User: The target is a stress responsive alpha-beta barrel domain protein from Bacillota: MIQHIVMFKFKESANGKTKAENLREAKEKMMALKDQIPEIQEMEVHFAAEGAAPTNYDYILVSKFNNMEELAIYQKHPAHVAFGKFVTELREPDGRACMDYVL

The starting binder is a nanobody: QVQLVESGGGVVQPGRSLRLSCAASGFTLNSLMIGWYRQAPGKQRELVASIVVLFNYNYYADSVKGRFTISRDNSKNTMYLQMNSLKPEDTAVYYCAKYPRRRIPGDESVWGQGTQVTVSS

Structure prediction before any mutation:
């Protein structure tokens, strides 16, 4: 199993919406990928805790895949590509961190 | 109940164009993922283009980007693939397909029968 972790730092506003609105939309759209992409074994999205340091990341994706090949299929999937373009408008340009590790 | 029927394939010379049609019945009011695939002899089926409704986004494989255009006419319940500047490498059977939604019971993938596109000198 591969654990795929991604964190985003969101802009204070984007596309005419607040950070809170954009976080909710990004969570809803990410969770919808679970229904469209069979390689996703598990997927959770969480927001920063109230009171967390304001310089911390805002959004965390915690997901599992059977192996690196299936992770690559997920990453190339049209719905994931579309999500990537969507979230890029919402996050800071250098506001993405990612880690993949073996379970 | 749910059907996809492709048409518009044929034999053409390199540099020419073809337009494929995919007539759908039984599902497009609920369609989330629909697209075009192709399979060359002895190769695996590959995704060519897809309409990602959730994001209002048209996806294209790198090999066809800028040459192929996917579109949909909801009034005719039909998806199209406009294929310009065709190359011999585009020779394949082209399929339209609908993907299942995992959390909806009985929602299965649906594939058309395929239409042959041959590009040769």
């Amino acid at each position: 199993m591969i654990q795929h972790i991604v964190m985003f730092k969101f802009k204070e506003s984007a596309n005419g919406k607040t950070k809170a609105e954009n976080l909710r939309e990004a969570k809803e759209k990410m969770m919808a990928l679970k229904d469209q992409i069979p390689e996703i074994q598990e997927m959770e999205v969480h927001f920063a805790a109230e009171g967390a340091a304001p310089t911390n990341y805002d959004y965390i994706l915690v997901s599992k895949f059977n192996n690196m090949e299936e992770l690559a299929i997920y990453q190339k999937h049209p719905a994931h590509v579309a999500f990537g373009k969507f979230v890029t408008e919402l996050r800071e340009p250098d506001g993405r961190a990612c880690m993949d590790y073996v379970l | 109940q749910v059907q996809l029927v492709e048409s518009g394939g044929g034999v053409v010379q390199p540099g020419r164009s073809l337009r494929l049609s995919c007539a759908a019945s039984g599902f497009t009011l609920n369609s989330l993922m629909i697209g075009w695939y192709r399979q060359a002899p002895g190769k695996q089926r590959e995704l060519v283009a897809s309409i990602v409704v959730l994001f209002n986004y048209n996806y294209y494989a790198d090999s066809v980007k800028g040459r192929f255009t996917i579109s949909r006419d909801n009034s005719k319940n039909t998806m199209y693939l406009q294929m310009n500047s065709l190359k011999p490498e585009d020779t394949a059977v082209y399929y339209c397909a609908k993907y299942p939604r995992r959390r909806i019971p009985g929602d299965e993938s649906v594939w058309g029968q395929g239409t042959q596109v041959t590009v040769s000198s």

Where do they meet?

Advisor: At a mostly helical site, spanning target residues E28 to Q36 and K76 to F86. The binder's CDR2 loop covers the target around P78 and A82, while CDR3 reaches target D35. Numbering is sequential along each chain, not an antibody scheme. All complexes here are modelled, and the outcomes drawn from them are predictions rather than measurements.

User: Call the best design so far the template, and build each candidate on it. What does the binder mutation Y57A do?

Advisor: It ranks lower. Y57 in CDR2 lies against target V81, A82 and K85, and with alanine the binder cannot be placed reliably. The ring probably covers helix surface that a methyl group cannot reach.

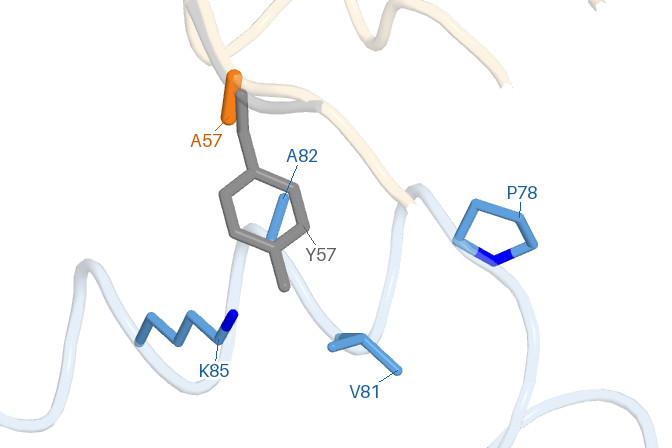
Y57A beside target V81, A82 and K85, with the old side chain gray, the new one orange and target residues blue. Only one of the repeated predictions is pictured each time, with dashes for its possible hydrogen bonds; the text goes by what most predictions agree on, which may be fewer bonds.

User: And Y59W, further along CDR2?

Advisor: Predicted binding is stronger, so this becomes the template. Tryptophan meets target P78 and V81 just as tyrosine does, and binder L54 gains contact with target K29. The larger ring may cover the same nonpolar patch more fully.

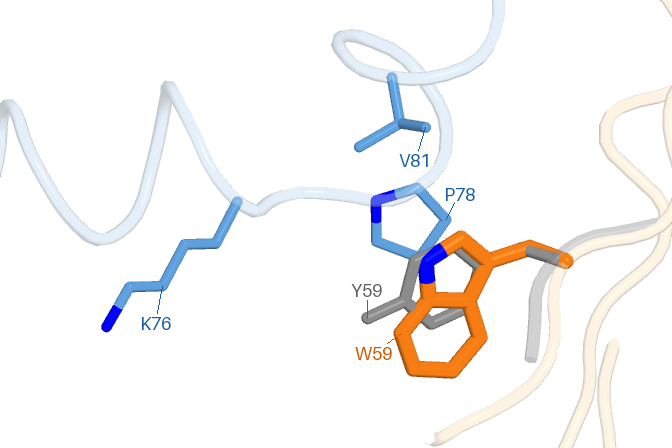
Y59W near target K76, P78 and V81.

User: What about Y99S in CDR3?

Advisor: It ranks about the same, and the template keeps Y99. Tyrosine only grazes target Q36 and H77, and serine makes no lasting contact, so there seems little to lose.

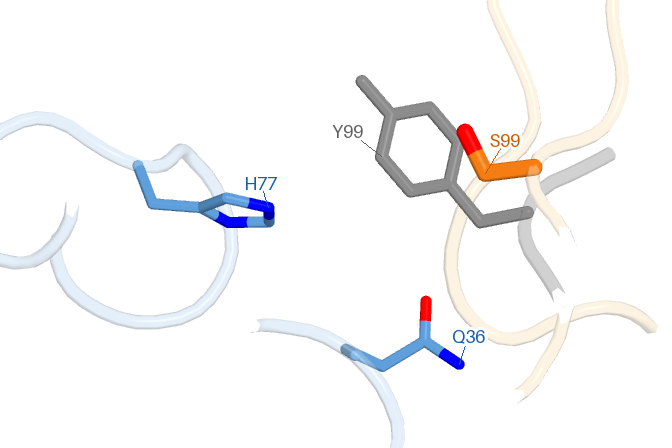
Y99S near target Q36 and H77.

User: How do L32F, W59Y and P105G fare together?

Advisor: The calculation disfavors them. In CDR1, L32 touches target Q36, but F32 finds no stable partner. Y59 keeps target P78 and loses V81, while CDR3 position 105 has no consistent contact either way. Binder R102 also lets go of target P38. The losses cannot be assigned to one mutation.

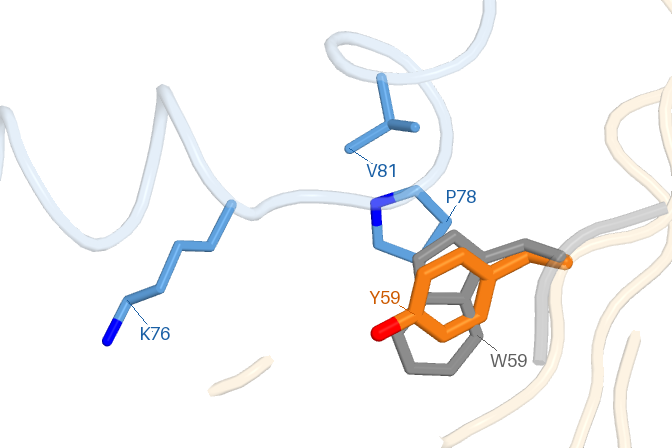
W59Y beside target K76, P78 and V81.

User: Y57N with R103S?

Advisor: This candidate ranks lower. N57 only brushes target A82 and K85, where tyrosine packs against both and V81. In CDR3, S103 replaces arginine's salt bridge to target D35 with hydrogen bonding. Binder R101 takes up a bridge to D35 and binder L54 reaches target A32, so the missing ring is a plausible cause, though it is not isolated.

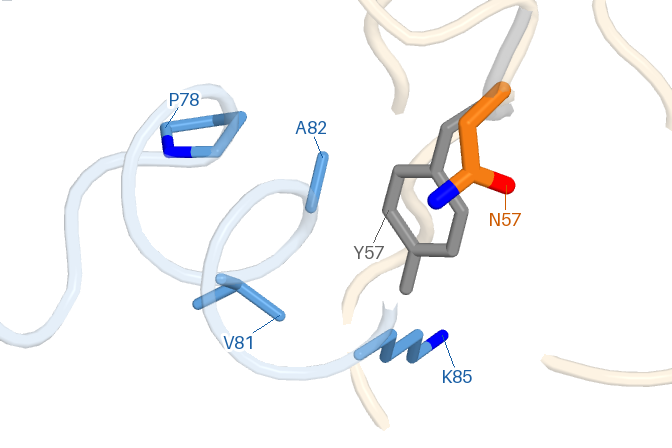
Y57N beside target V81, A82 and K85.

User: Suppose CDR2 takes S50G, F55L and Y57E.

Advisor: Predicted binding is much weaker, and no reliable arrangement emerges. In the template, S50 skims target P78, F55 nestles among target K29, L33, A82, F83 and F86, and Y57 covers the adjoining helix surface. Removing both rings and adding a charge probably undermines this largely hydrophobic region.

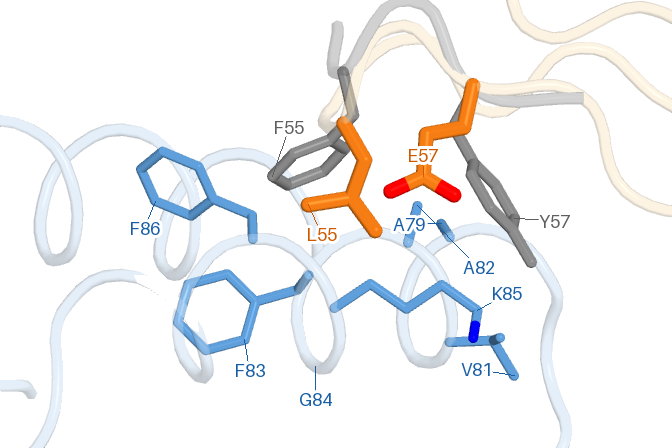
F55L and Y57E laid onto the template's pose, near target V81, A82, F83, K85 and F86.

User: What does L54F do alone?

Advisor: It ranks lower. This CDR2 leucine touches target K29, while phenylalanine also reaches target E28 and A32 and hydrogen-bonds to K29 through its backbone. These added contacts do not explain the decline.

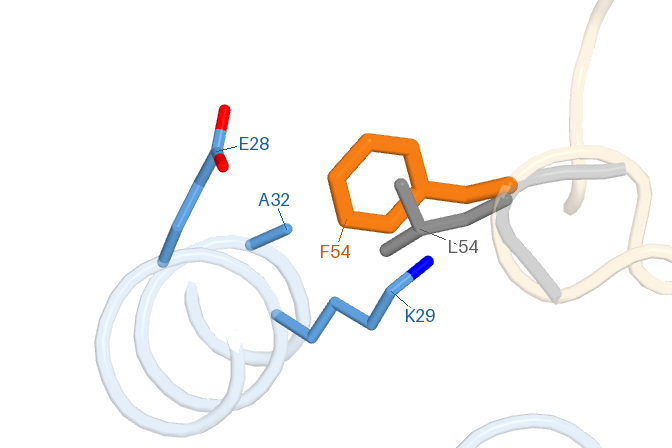
L54F near target E28, K29 and A32.

User: And M33Y with Y57W?

Advisor: The pair is strongly disfavored by the calculation, and the binder's placement becomes uncertain. In the template, M33 of CDR1 rests on target H77 and P78, and Y57 on target V81, A82 and K85. Either bulkier replacement might crowd the interface.

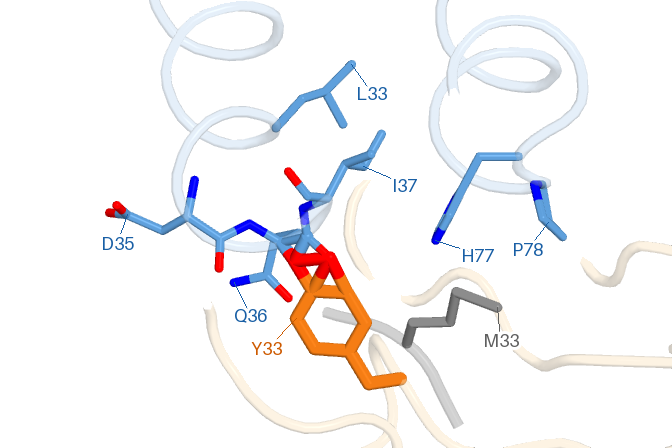
M33Y near target Q36, H77 and P78.

User: What happens with S50T and F55Y?

Advisor: Predicted binding is weaker. T50 sits more firmly on target P78 than serine does. Y55 keeps most of phenylalanine's contacts and hydrogen-bonds to the backbone of target K29, but loses target L33. A hydroxyl may suit this greasy pocket poorly, although T50 could also be responsible.

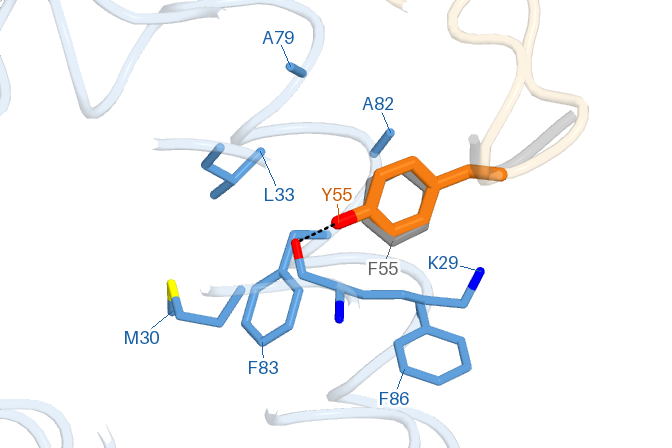
F55Y among target K29, L33, A82, F83 and F86.

User: How about L32F with L54Y?

Advisor: This candidate ranks higher and becomes the template, with W59 retained. Binder F32 adds target A32 and A79 to leucine's contact with Q36, and Y54 adds target A32 to the contact with K29. The rings may fill space along the helices together. Neither earns the credit alone, and F32 makes no such contacts in the earlier combination.

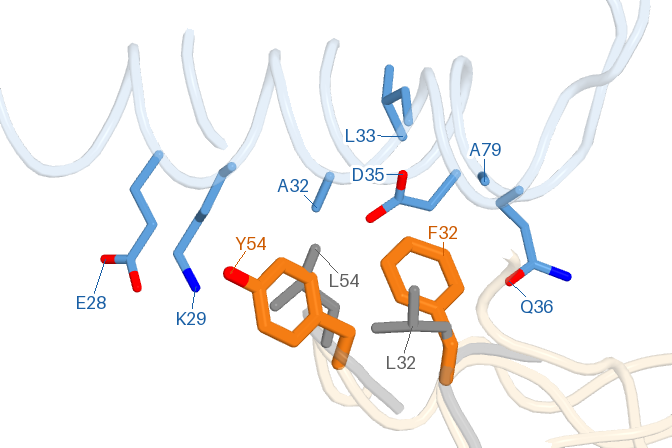
L32F and L54Y near target K29, A32, Q36 and A79.

User: What if this template takes W59Y by itself?

Advisor: It ranks far lower. Both rings touch target P78 and V81, and binder Y99 even gains target H77, so the contacts alone do not account for the drop. The result does agree with the earlier preference for tryptophan's broader surface.

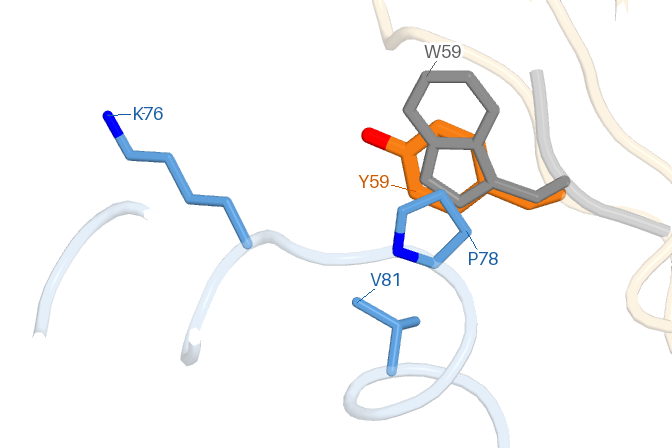
W59Y near target K76, P78 and V81.

User: Y57F, Y99S and S109D together?

Advisor: The calculation favors them, and all three enter the template. F57 keeps tyrosine's contacts with target V81, A82 and K85, suggesting the hydroxyl is dispensable. S99 hydrogen-bonds to target Q36, which Y99 only skims, and the backbones of binder P100 and R101 bond to Q36 too. Binder R103 gains a bond to the backbone of target D35 as R102 releases that residue. CDR3 position 109 has no lasting contact before or after. A resettled CDR3 may explain the gain, though Y99S alone is neutral on an earlier template.

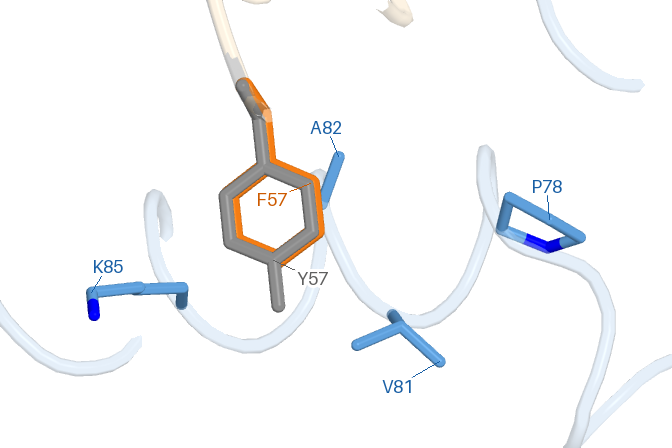
Y57F beside target V81, A82 and K85.

User: What about F32Y, M33I and S50V?

Advisor: Predicted binding is much weaker. Y32 loses phenylalanine's hold on target Q36 and A79, and I33 meets target Q36 instead of H77 and P78, while V50 leans more on target P78. Binder residues 99 to 101 lose their hydrogen bonds to Q36, and CDR3 turns toward target K34 and D35. The CDR1 changes may be disturbing the neighboring loop.

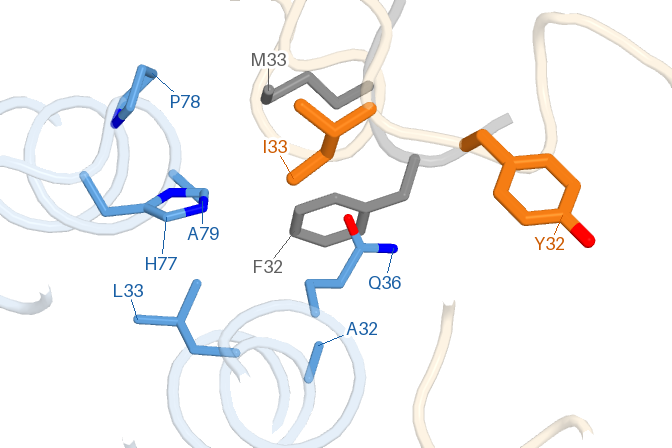
M33I and F32Y near target Q36, H77, P78 and A79.

User: And F32N on its own?

Advisor: It ranks far lower. The small, polar asparagine gives up the packing against target Q36 and A79. CDR3 again loses its bonds to Q36, with binder R101 and R102 engaging target D35. This suggests F32 both packs and supports the nearby hydrogen bonds.

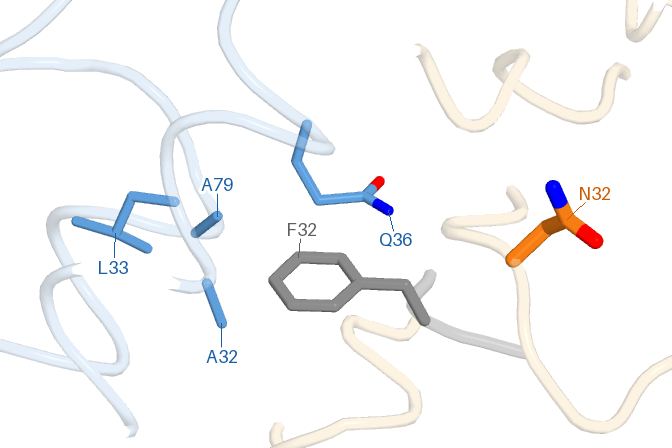
F32N near target A32, L33, Q36 and A79.

User: How does W59Y do alongside D109A?

Advisor: The calculation disfavors it. Y59 touches target P78 and V81, whereas W59 in this template touches only P78, and position 109 still lacks a regular partner. Binder F32 and R102 gain contacts, but R101 loses its bond to target Q36 and R103 its bond to the backbone of target D35. The decline fits the other W59Y results, though D109A may contribute.

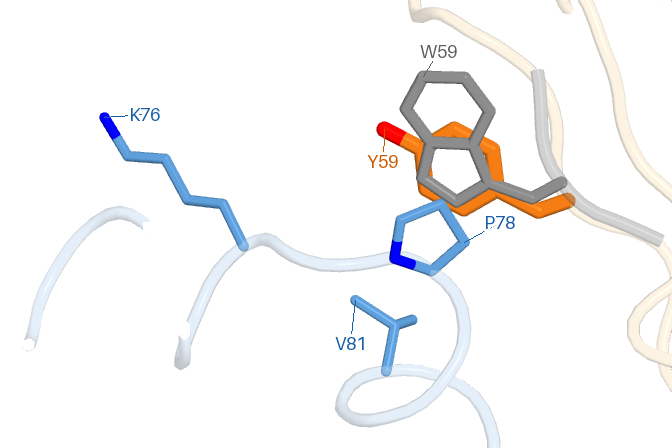
W59Y with target K76, P78 and V81.

User: F32T, W59M and R101T?

Advisor: This candidate ranks far lower, with no dependable model of the complex. It removes the rings that rest on target Q36, A79 and P78. Binder R101 bonds to Q36 through its backbone, which threonine also has, so the lost rings are the likelier cause.

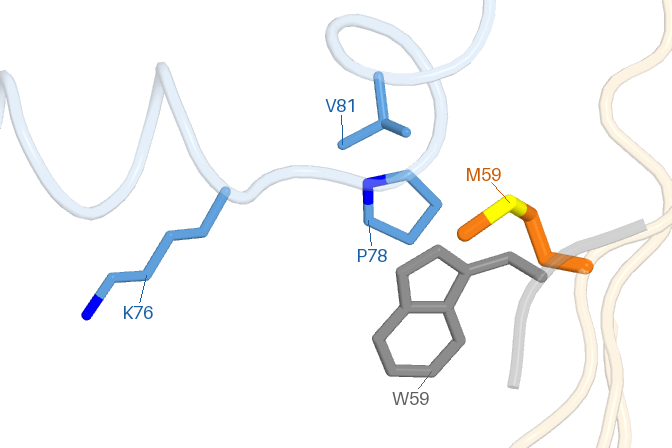
W59M near target K76, P78 and V81.

User: What does M33V do alone?

Advisor: Predicted binding is much weaker. Like isoleucine, valine leaves target H77 and P78 for Q36. Binder residues 99 to 101 lose their bonds to Q36, and a new salt bridge from R101 to target D35 does not compensate. Methionine's slender, flexible chain probably reaches where a short, branched one cannot.

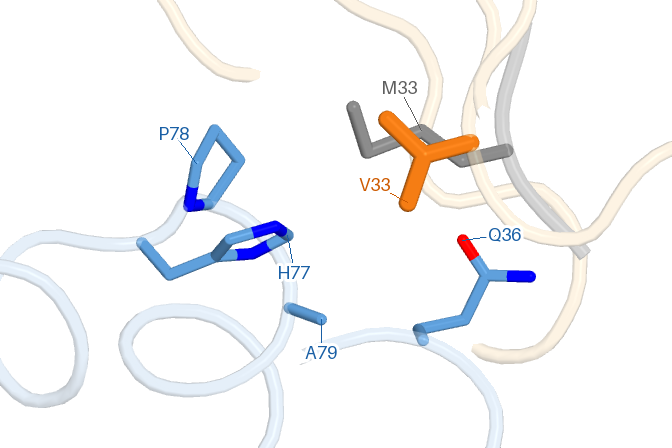
M33V near target Q36, H77, P78 and A79.

User: And R101L?

Advisor: The ranking is essentially unchanged, so the template keeps R101. Leucine makes the same backbone hydrogen bond to target Q36, which suggests the side chain matters little here.

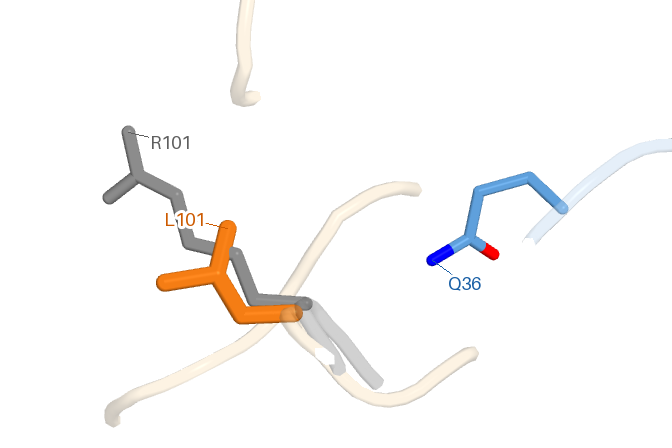
R101L beside target Q36.

User: Which design is best overall?

Advisor: The one carrying L32F, L54Y, Y57F, Y59W, Y99S and S109D, which ranks far higher than the start and has a confidently predicted interface. Its sequence is: QVQLVESGGGVVQPGRSLRLSCAASGFTLNSFMIGWYRQAPGKQRELVASIVVYFNFNWYADSVKGRFTISRDNSKNTMYLQMNSLKPEDTAVYYCAKSPRRRIPGDEDVWGQGTQVTVSS

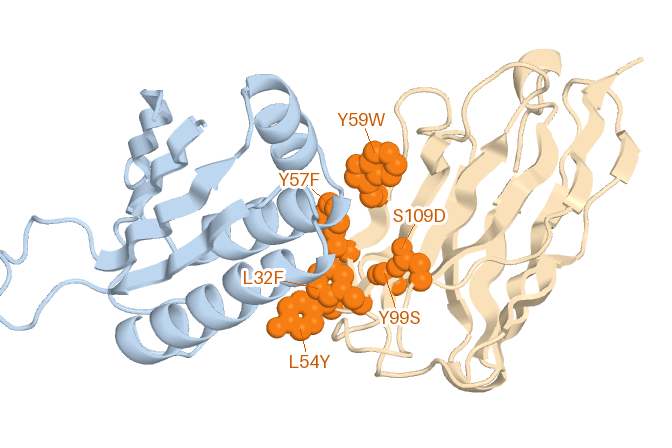
The final complex, with the target pale blue, the binder pale orange and side chains that differ from the start as orange spheres.

User: So what does this target want from a binder?

Advisor: The predictions favor an aromatic CDR2 face on the helices: binder F55 in the pocket by target F83 and F86, F57 over target V81, A82 and K85, and W59 on target P78. Tryptophan consistently outranks tyrosine at 59. Binder Y54, beside target K29 and A32, is supported only in combination with F32.

In CDR1, they favor F32 against target Q36 and A79, and flexible M33 against target H77 and P78. CDR3 supplies the polar contacts, with small S99 and the backbone of P100 and R101 bonding to target Q36, and R103 on target D35.

The calculation disfavors stripping the ring from binder position 32 or 57, placing a branched residue at 33, and introducing phenylalanine alone at 54. Combinations that enlarge both 33 and 57, or replace F55, also rank lower. Extra contacts are no guarantee of stronger predicted binding: candidates that gain a salt bridge to target D35 while losing the hydrogen bonds to Q36 rank far lower.